Client: How does a small protein grip a site where histidines and aromatic rings sit among charges of both signs? The target is a putative metal-dependent hydrolase from Desulfosporinus, and the starting design is a 64-residue minibinder.

Target: MDKIRYPIGQFNMSEDVGVEEIKDLITQIENLPHKLANSVGDLSIEQLDSSYREGGWTIRQVVHHIADTYINLHIRIRLAITEDKPTIKLFNQELWAELPDAQTLPVGISLNLIESLNIRLVTLIKSLSHSELNRQFRHPEAGDLNLKKAIGLYAWHGNHHLAHILNFRKSIGL

Starting binder: MEELKKEIRELLDEGDFEHDIDLAAFPGFHGMNPDNMADSDDPEESKKQMKKFIEILRRRLAER

The two are predicted to dock like this:
Amino acid sequence: MDKIRYPIGQFNMSEDVGVEEIKDLITQIENLPHKLANSVGDLSIEQLDSSYREGGWTIRQVVHHIADTYINLHIRIRLAITEDKPTIKLFNQELWAELPDAQTLPVGISLNLIESLNIRLVTLIKSLSHSELNRQFRHPEAGDLNLKKAIGLYAWHGNHHLAHILNFRKSIGL
Amino acid sequence: MEELKKEIRELLDEGDFEHDIDLAAFPGFHGMNPDNMADSDDPEESKKQMKKFIEILRRRLAER
Repeated sequence: MDKIRYPIGQFNMSEDVGVEEIKDLITQIENLPHKLANSVGDLSIEQLDSSYREGGWTIRQVVHHIADTYINLHIRIRLAITEDKPTIKLFNQELWAELPDAQTLPVGISLNLIESLNIRLVTLIKSLSHSELNRQFRHPEAGDLNLKKAIGLYAWHGNHHLAHILNFRKSIGL
Repeated sequence: MEELKKEIRELLDEGDFEHDIDLAAFPGFHGMNPDNMADSDDPEESKKQMKKFIEILRRRLAER
């Protein structure tokens, strides 16, 4: 397994995830903005524009990408609650990371965005009944995903990219 | 089965797929990682899923 690309392993979630596991995933999502801010807050401009691995994105791109993913989660959850198994649109994550804002804006802009998105997400997710957590959206490639699995996927993804940043820090003596 | 696993490994090494949250959602993606693959109760369904995954990876590489 490539520990540089998958420092916390690949996403894997049991079908029989219970209430305590969901609470833990919600806590991970809730804590992510603070952890991200701490992981990049002392990095120089040159360090933010360094790649977390040879051929990978810069730290700056990673932070803005995490914001992009949580924008999409925000939409996907609301669609699944308000519509009957809607098909969601995929986004080209490589091309989005190449856009000028992802390459140049201060990370603080996306750190603030992630924090605000996650406050709303956590508030909404905590209000959902068991029935609502089992509502689905249709992913064009992955098939139907229920909201429990979406919560798990996005908690993993946030921590996955946080681990990229933390490993970069280690690689430069931080 | 082993030929498909080798192809998946080579494609995963060629691209930057760890960036892509939607690929992480692919059914059995954990099982598509050659390091995590176990014997399947349905080898023909497993081959079908591997071929679908290979097609997706090749399309993403072509669209870069």

Consultant: It has to cover nonpolar surface while giving polar groups partners to replace water. At the start, binder D16 and E18 pair with target R53, binder D22 pairs with target R76, and binder I21 rests against target L153, Y154 and H157. All structures and binding effects here are computed, not measured.

Client: For round one, what is the expected affinity change for F29Q?

Consultant: None to speak of, so the starting design remains the current lead. The phenylalanine, in the binder's second helix, lies against target Q10. Glutamine instead meets target L145 and K149 and hydrogen-bonds to the lysine, while binder H19 loses some packing. The gains and losses may cancel.

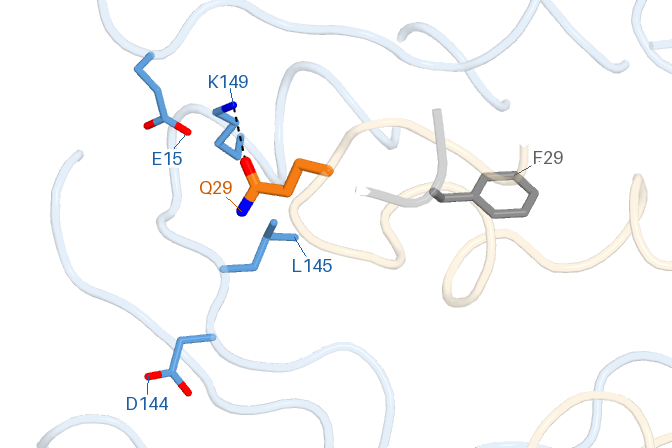
F29Q near target E15, D144, L145 and K149, with the old binder laid onto the new pose; the old side chain is gray, the new one orange and target residues blue. Only one of the repeated predictions is pictured each time, with dashes for its possible hydrogen bonds; the text follows the consensus of the predictions, so the two can differ.

Client: Would swapping the current lead for E18G improve our hit?

Consultant: No, it is a predicted setback. This loop glutamate forms salt bridges with target R5 and R53, hydrogen-bonds to target Y52 and leans on target Y6. Glycine has no side chain to do those jobs, which probably explains why the variant cannot be placed reliably.

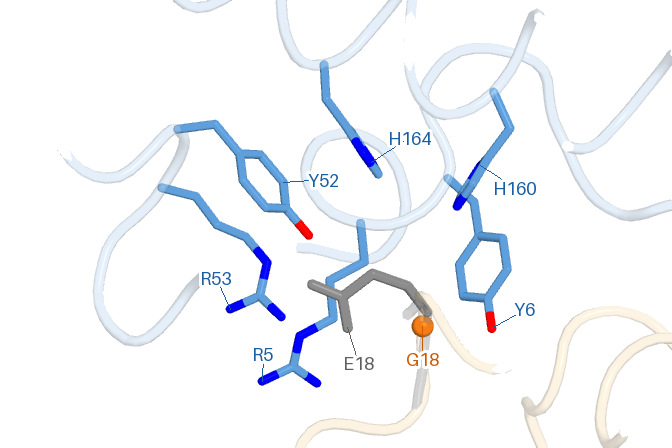
E18G with target R5, Y6, Y52, R53, H160 and H164.

Client: Would you keep N33L or drop it?

Consultant: Drop it; predicted binding suffers badly. This loop asparagine rests against target Q10, and with leucine the binding arrangement becomes uncertain. That modest contact hardly explains so large a loss, though the polar amide may help shape the loop.

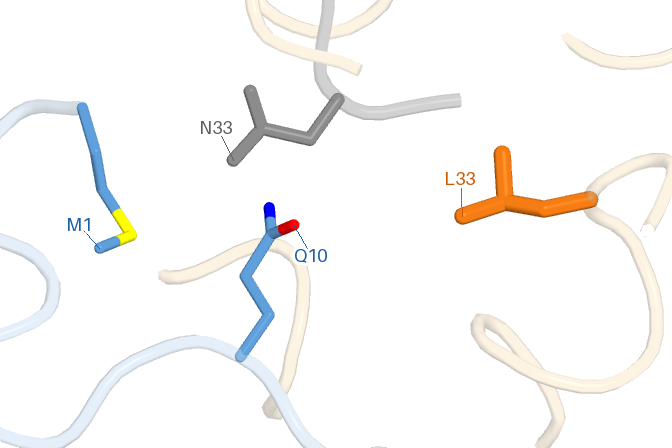
N33L laid onto the earlier design's pose, with target M1 and Q10.

Client: Does L12Y+N33H+R60D make this a better binder?

Consultant: No, it is predicted to be a worse one, with no dependable placement. Beforehand, binder L12 grazes target R5, binder N33 meets target Q10, and binder R60, in the third helix, pairs with target E141. Aspartate could repel that glutamate, but the edits cannot be judged separately.

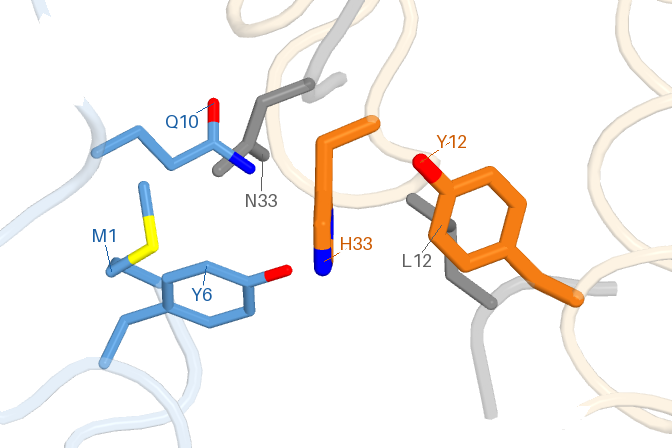
N33H and L12Y with target M1, Y6 and Q10.

Client: What affinity change should we expect from L12R?

Consultant: An increase, and this becomes the current lead. The contacts don't explain it: leucine and arginine both only brush target R5 from the binder's first helix, and binder D13 loses its backbone hydrogen bond to that residue.

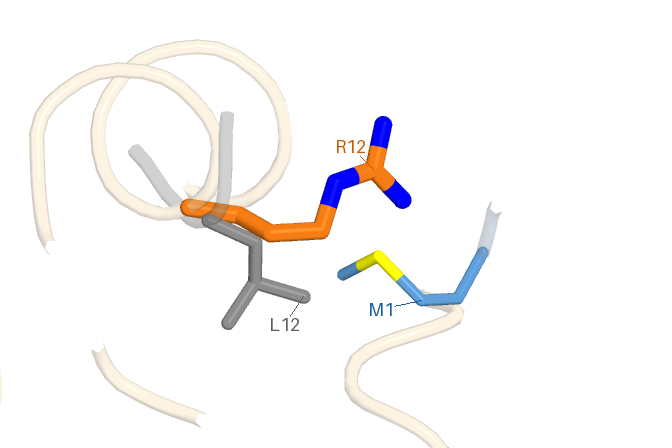
L12R with target M1.

Client: Would moving to the P34A variant improve our hit?

Consultant: No, the prediction is a setback. This loop proline has no lasting contact with the target, yet alanine leaves the complex poorly defined. Proline restricts the backbone, so it may hold the loop in a useful shape.

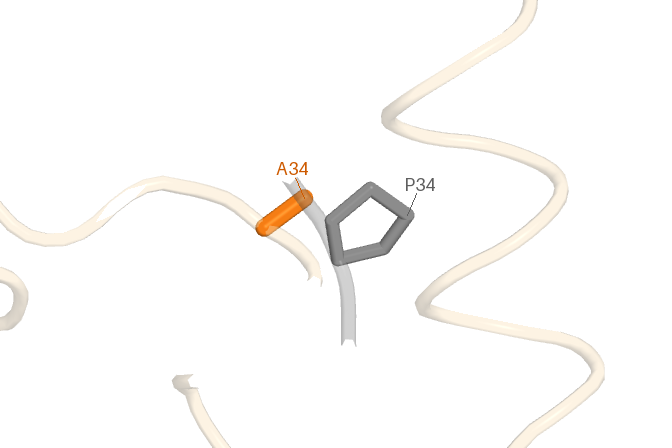
P34A, with no target residue close enough to be drawn.

Client: Keep or drop D16Y+D22S+H30V?

Consultant: Drop it; modelled binding falls sharply, and no clear pose emerges. Binder D16, in a loop, and D22, in the second helix, give up the charges that pair with target R53 and R76. Binder H30 only skims target Q10. Losing the salt bridges is a plausible cause, though no edit is isolated.

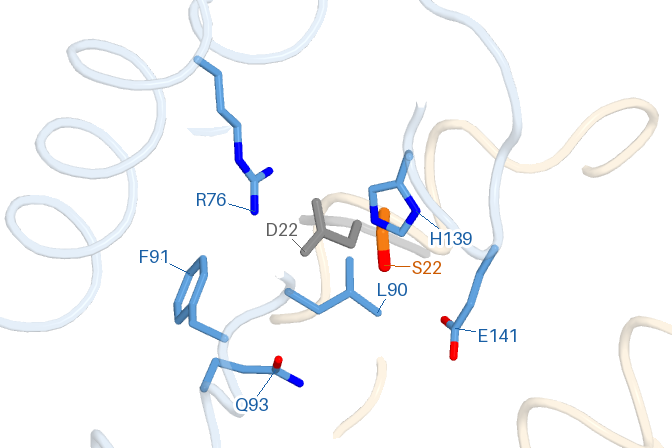
D22S with target R76, L90, F91, Q93, H139 and E141.

Client: Does D22E+P27R+E63R give us a better binder?

Consultant: Yes, a far better one by prediction, and all three edits enter the current lead. Binder E22 keeps the salt bridge to target R76 and hydrogen bond to target H139, while its packing shifts from target L90 and H139 to L90 and F91. In the same helix, binder position 27 trades contact with target A142 for a hydrogen bond to target Q10. Binder position 63, in the third helix, stays marginal.

Elsewhere, binder I21 gains packing against target T69 and F91, and binder F26 against target E141, although binder H19 and I21 lose backbone hydrogen bonds. The second helix may sit more snugly, but the credit belongs to the set.

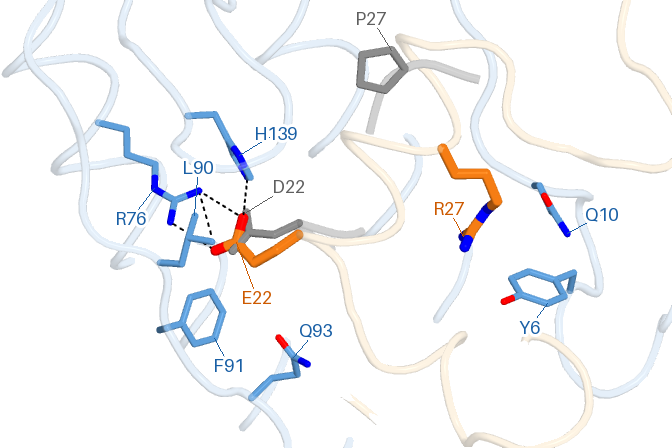
D22E and P27R with target Y6, Q10, R76, L90, F91, Q93 and H139.

Client: In round nine, how is F53L expected to change affinity?

Consultant: It brings a large predicted decrease. Neither side chain at this third-helix position steadily touches the target, yet binder H19, F26 and R27 lose contacts with target E94, E141 and Q10, respectively. Binder H19 does regain a backbone bond to target H65. The phenylalanine may brace the binder's own fold.

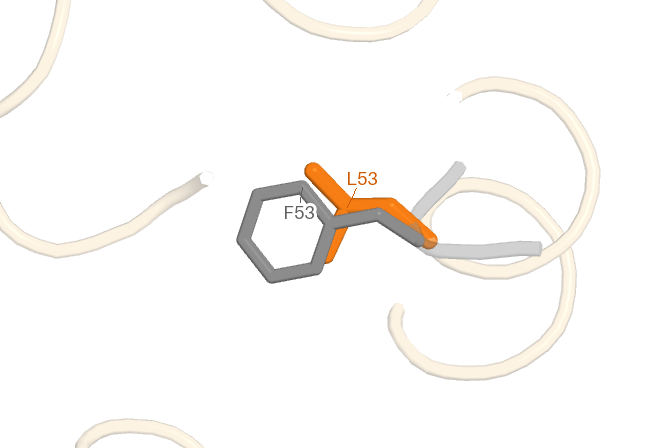
F53L, with no target residue near enough to show.

Client: Would replacing the current lead with F17H be an improvement?

Consultant: No, a computed setback. The loop phenylalanine lightly touches target Y6, histidine lightly touches target R5 and Y6, and binder R27 even gains a hydrogen bond to that tyrosine. These contacts leave the loss unexplained.

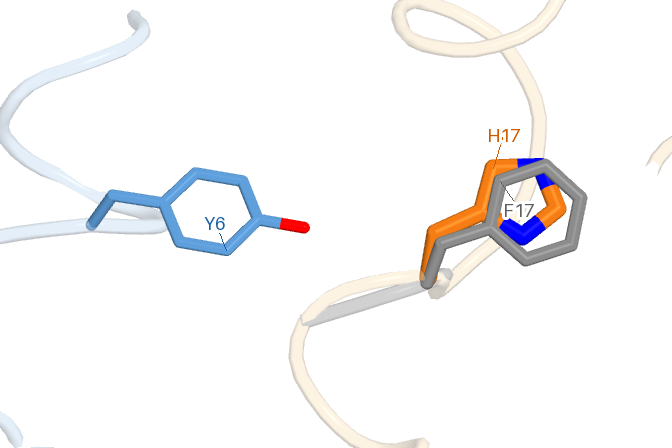
F17H with target Y6.

Client: Would you keep E22T+F29M+I56H?

Consultant: Drop it; predicted binding suffers greatly, and its position on the target is uncertain. In the current lead, binder E22 pairs with target R76, binder F29 nestles among target F11, M13, L145, K149 and L153, and binder I56 lies against target E141. Losing the acid is a likely contributor, but all three edits could matter.

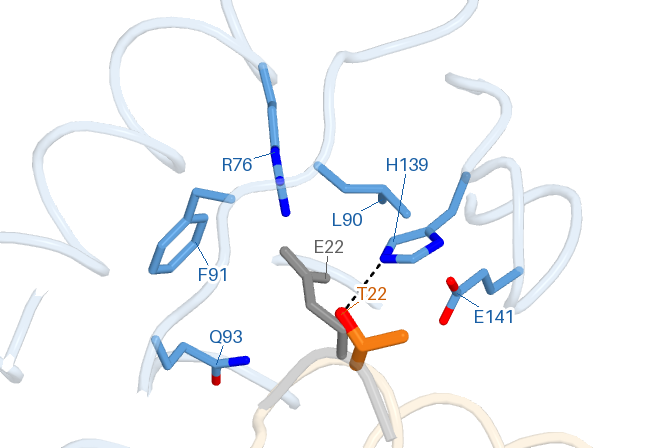
E22T with target R76, L90, F91, Q93, H139 and E141.

Client: Does D20I make the binder better?

Consultant: No, far worse in the prediction, with no trustworthy pose. This loop aspartate lies against target Q93 and hydrogen-bonds to it. Isoleucine's side chain cannot make that bond. Aspartate may also stabilize the start of the binder's second helix, a common role for it.

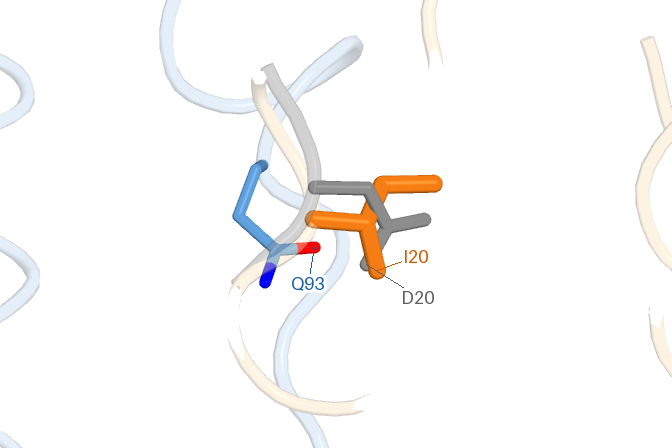
D20I with target Q93.

Client: What is the expected affinity change for R12H?

Consultant: An increase, making this the current lead. Arginine only grazes target R5 and Q10, whereas histidine sits against target Y6 and hydrogen-bonds to it. Binder N33 also gains a bond to the backbone of target F11. Together these seem to outweigh binder E18 losing its salt bridge to target R5 and binder R27 loosening from target Q10.

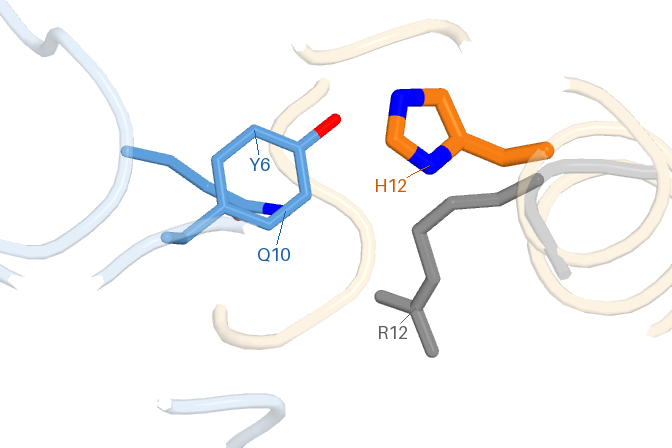
R12H with target Y6 and Q10.

Client: Would adding D20I to this current lead improve our hit?

Consultant: No, it is again a large predicted setback. The aspartate's hydrogen bond to target Q93 is removed, and the variant finds no convincing placement. The same result in two backgrounds suggests that this position needs something aspartate offers.

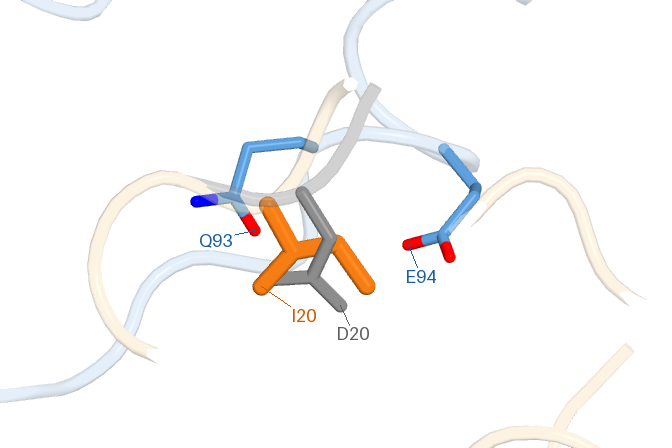
D20I with target Q93 and E94.

Client: Is E22K one to keep or drop?

Consultant: Drop it; computed binding is far weaker, and the pose is unreliable. The glutamate pairs with target R76, hydrogen-bonds to target H139 and rests against target L90 and F91. Lysine reverses the charge, presumably turning attraction to the arginine into repulsion.

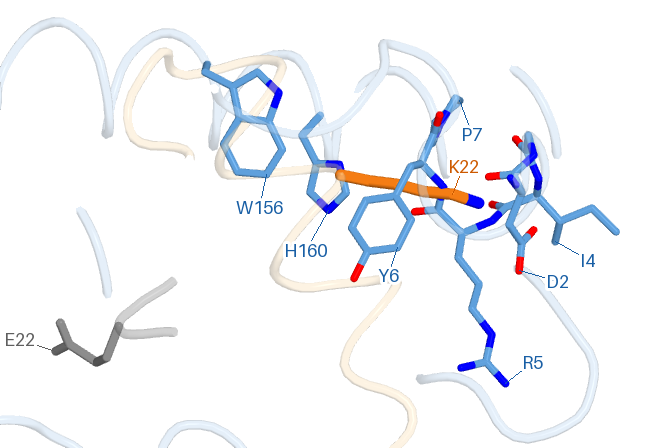
E22K laid onto the earlier design's pose, with target D2, K3, I4, R5, Y6, P7, W156 and H160.

Client: Does F17L+R27K+I56A make a better binder?

Consultant: No, it is modelled as a worse one. Binder position 17 still just brushes target Y6. Binder K27 hydrogen-bonds to target Y6 and Q10, which the arginine scarcely reaches, but binder A56 gives up most of the contact with target E141. Binder E18 loses contacts with target Y6 and Y52, amid other shifts. Smaller side chains may cost more than the new bonds repay, but no one edit can be blamed.

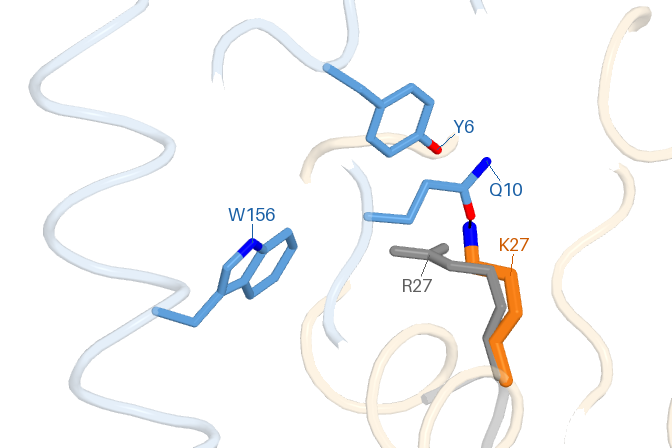
R27K with target Y6, Q10 and W156.

Client: What affinity change is expected from F29Q on the current lead?

Consultant: Essentially none, so the phenylalanine stays. Glutamine gives up target F11 and L153 but lies against target M13, A142 and L145, and hydrogen-bonds to target K149 and the backbone of target D144. Binder H12 loses its bond to target Y6, while binder R27 regains one to target Q10. Polar contacts apparently can stand in for the ring.

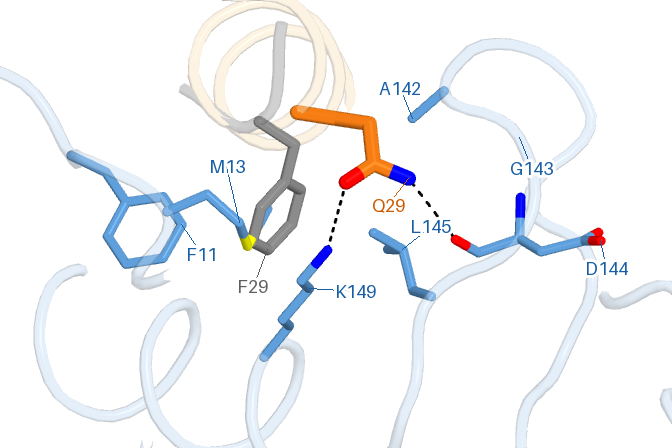
F29Q with target F11, M13, A142, G143, D144, L145 and K149.

Client: Would swapping to K52E improve our hit?

Consultant: No, it is a lateral change by prediction and is not carried forward. This third-helix lysine hydrogen-bonds to the backbone of target E141, which glutamate hardly reaches. Binder F29 and N33 also lose contacts, perhaps offset as binder R27 engages target Q10 and binder R63 meets target N92.

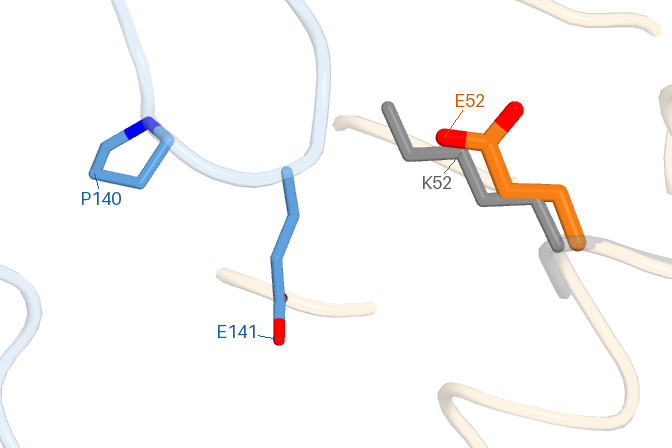
K52E with target P140 and E141.

Client: Which design comes out best overall?

Consultant: The one carrying L12H+D22E+P27R+E63R relative to the start. It is predicted to bind far better, with a confidently modelled interface.

Final binder: MEELKKEIRELHDEGDFEHDIELAAFRGFHGMNPDNMADSDDPEESKKQMKKFIEILRRRLARR

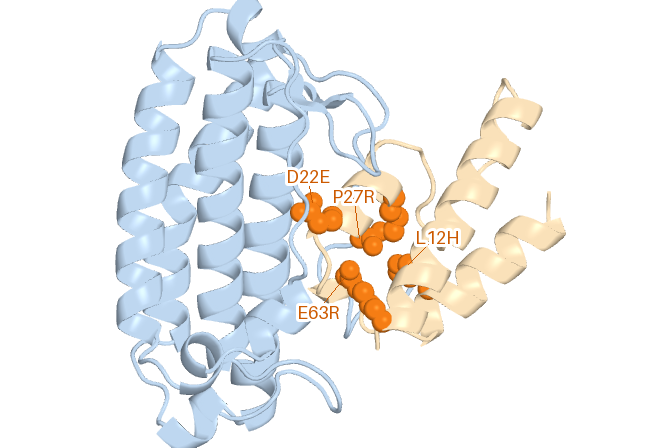
The whole final complex, with the target pale blue, the binder pale orange and side chains that differ from the start as orange spheres.

Client: So what does this target want from a binder?

Consultant: The predictions favor acids around a hydrophobic anchor. Binder D16 and E18 face target R53, binder D20 bonds to target Q93, and binder E22 pairs with target R76. Among them, binder H19 meets target Y52, W57 and E94, and binder I21 sits against target T69, F91, L153, Y154 and H157, though no round varies either.

At the edges, they favor histidine at binder position 12, against target Y6. Binder I56 and R60 offer packing and positive charge to target E141, but the evidence for them, as for binder R27 and R63, comes only from combined edits. Binder position 29 accepts phenylalanine or glutamine, and position 52 lysine or glutamate.

The predictions argue against stripping the side chain from binder E18, putting a bulky aliphatic residue at binder position 20 or 33, or facing target R76 with a positive charge. They also favor keeping binder F17, P34 and F53, which seem to matter despite having little or no contact with the target.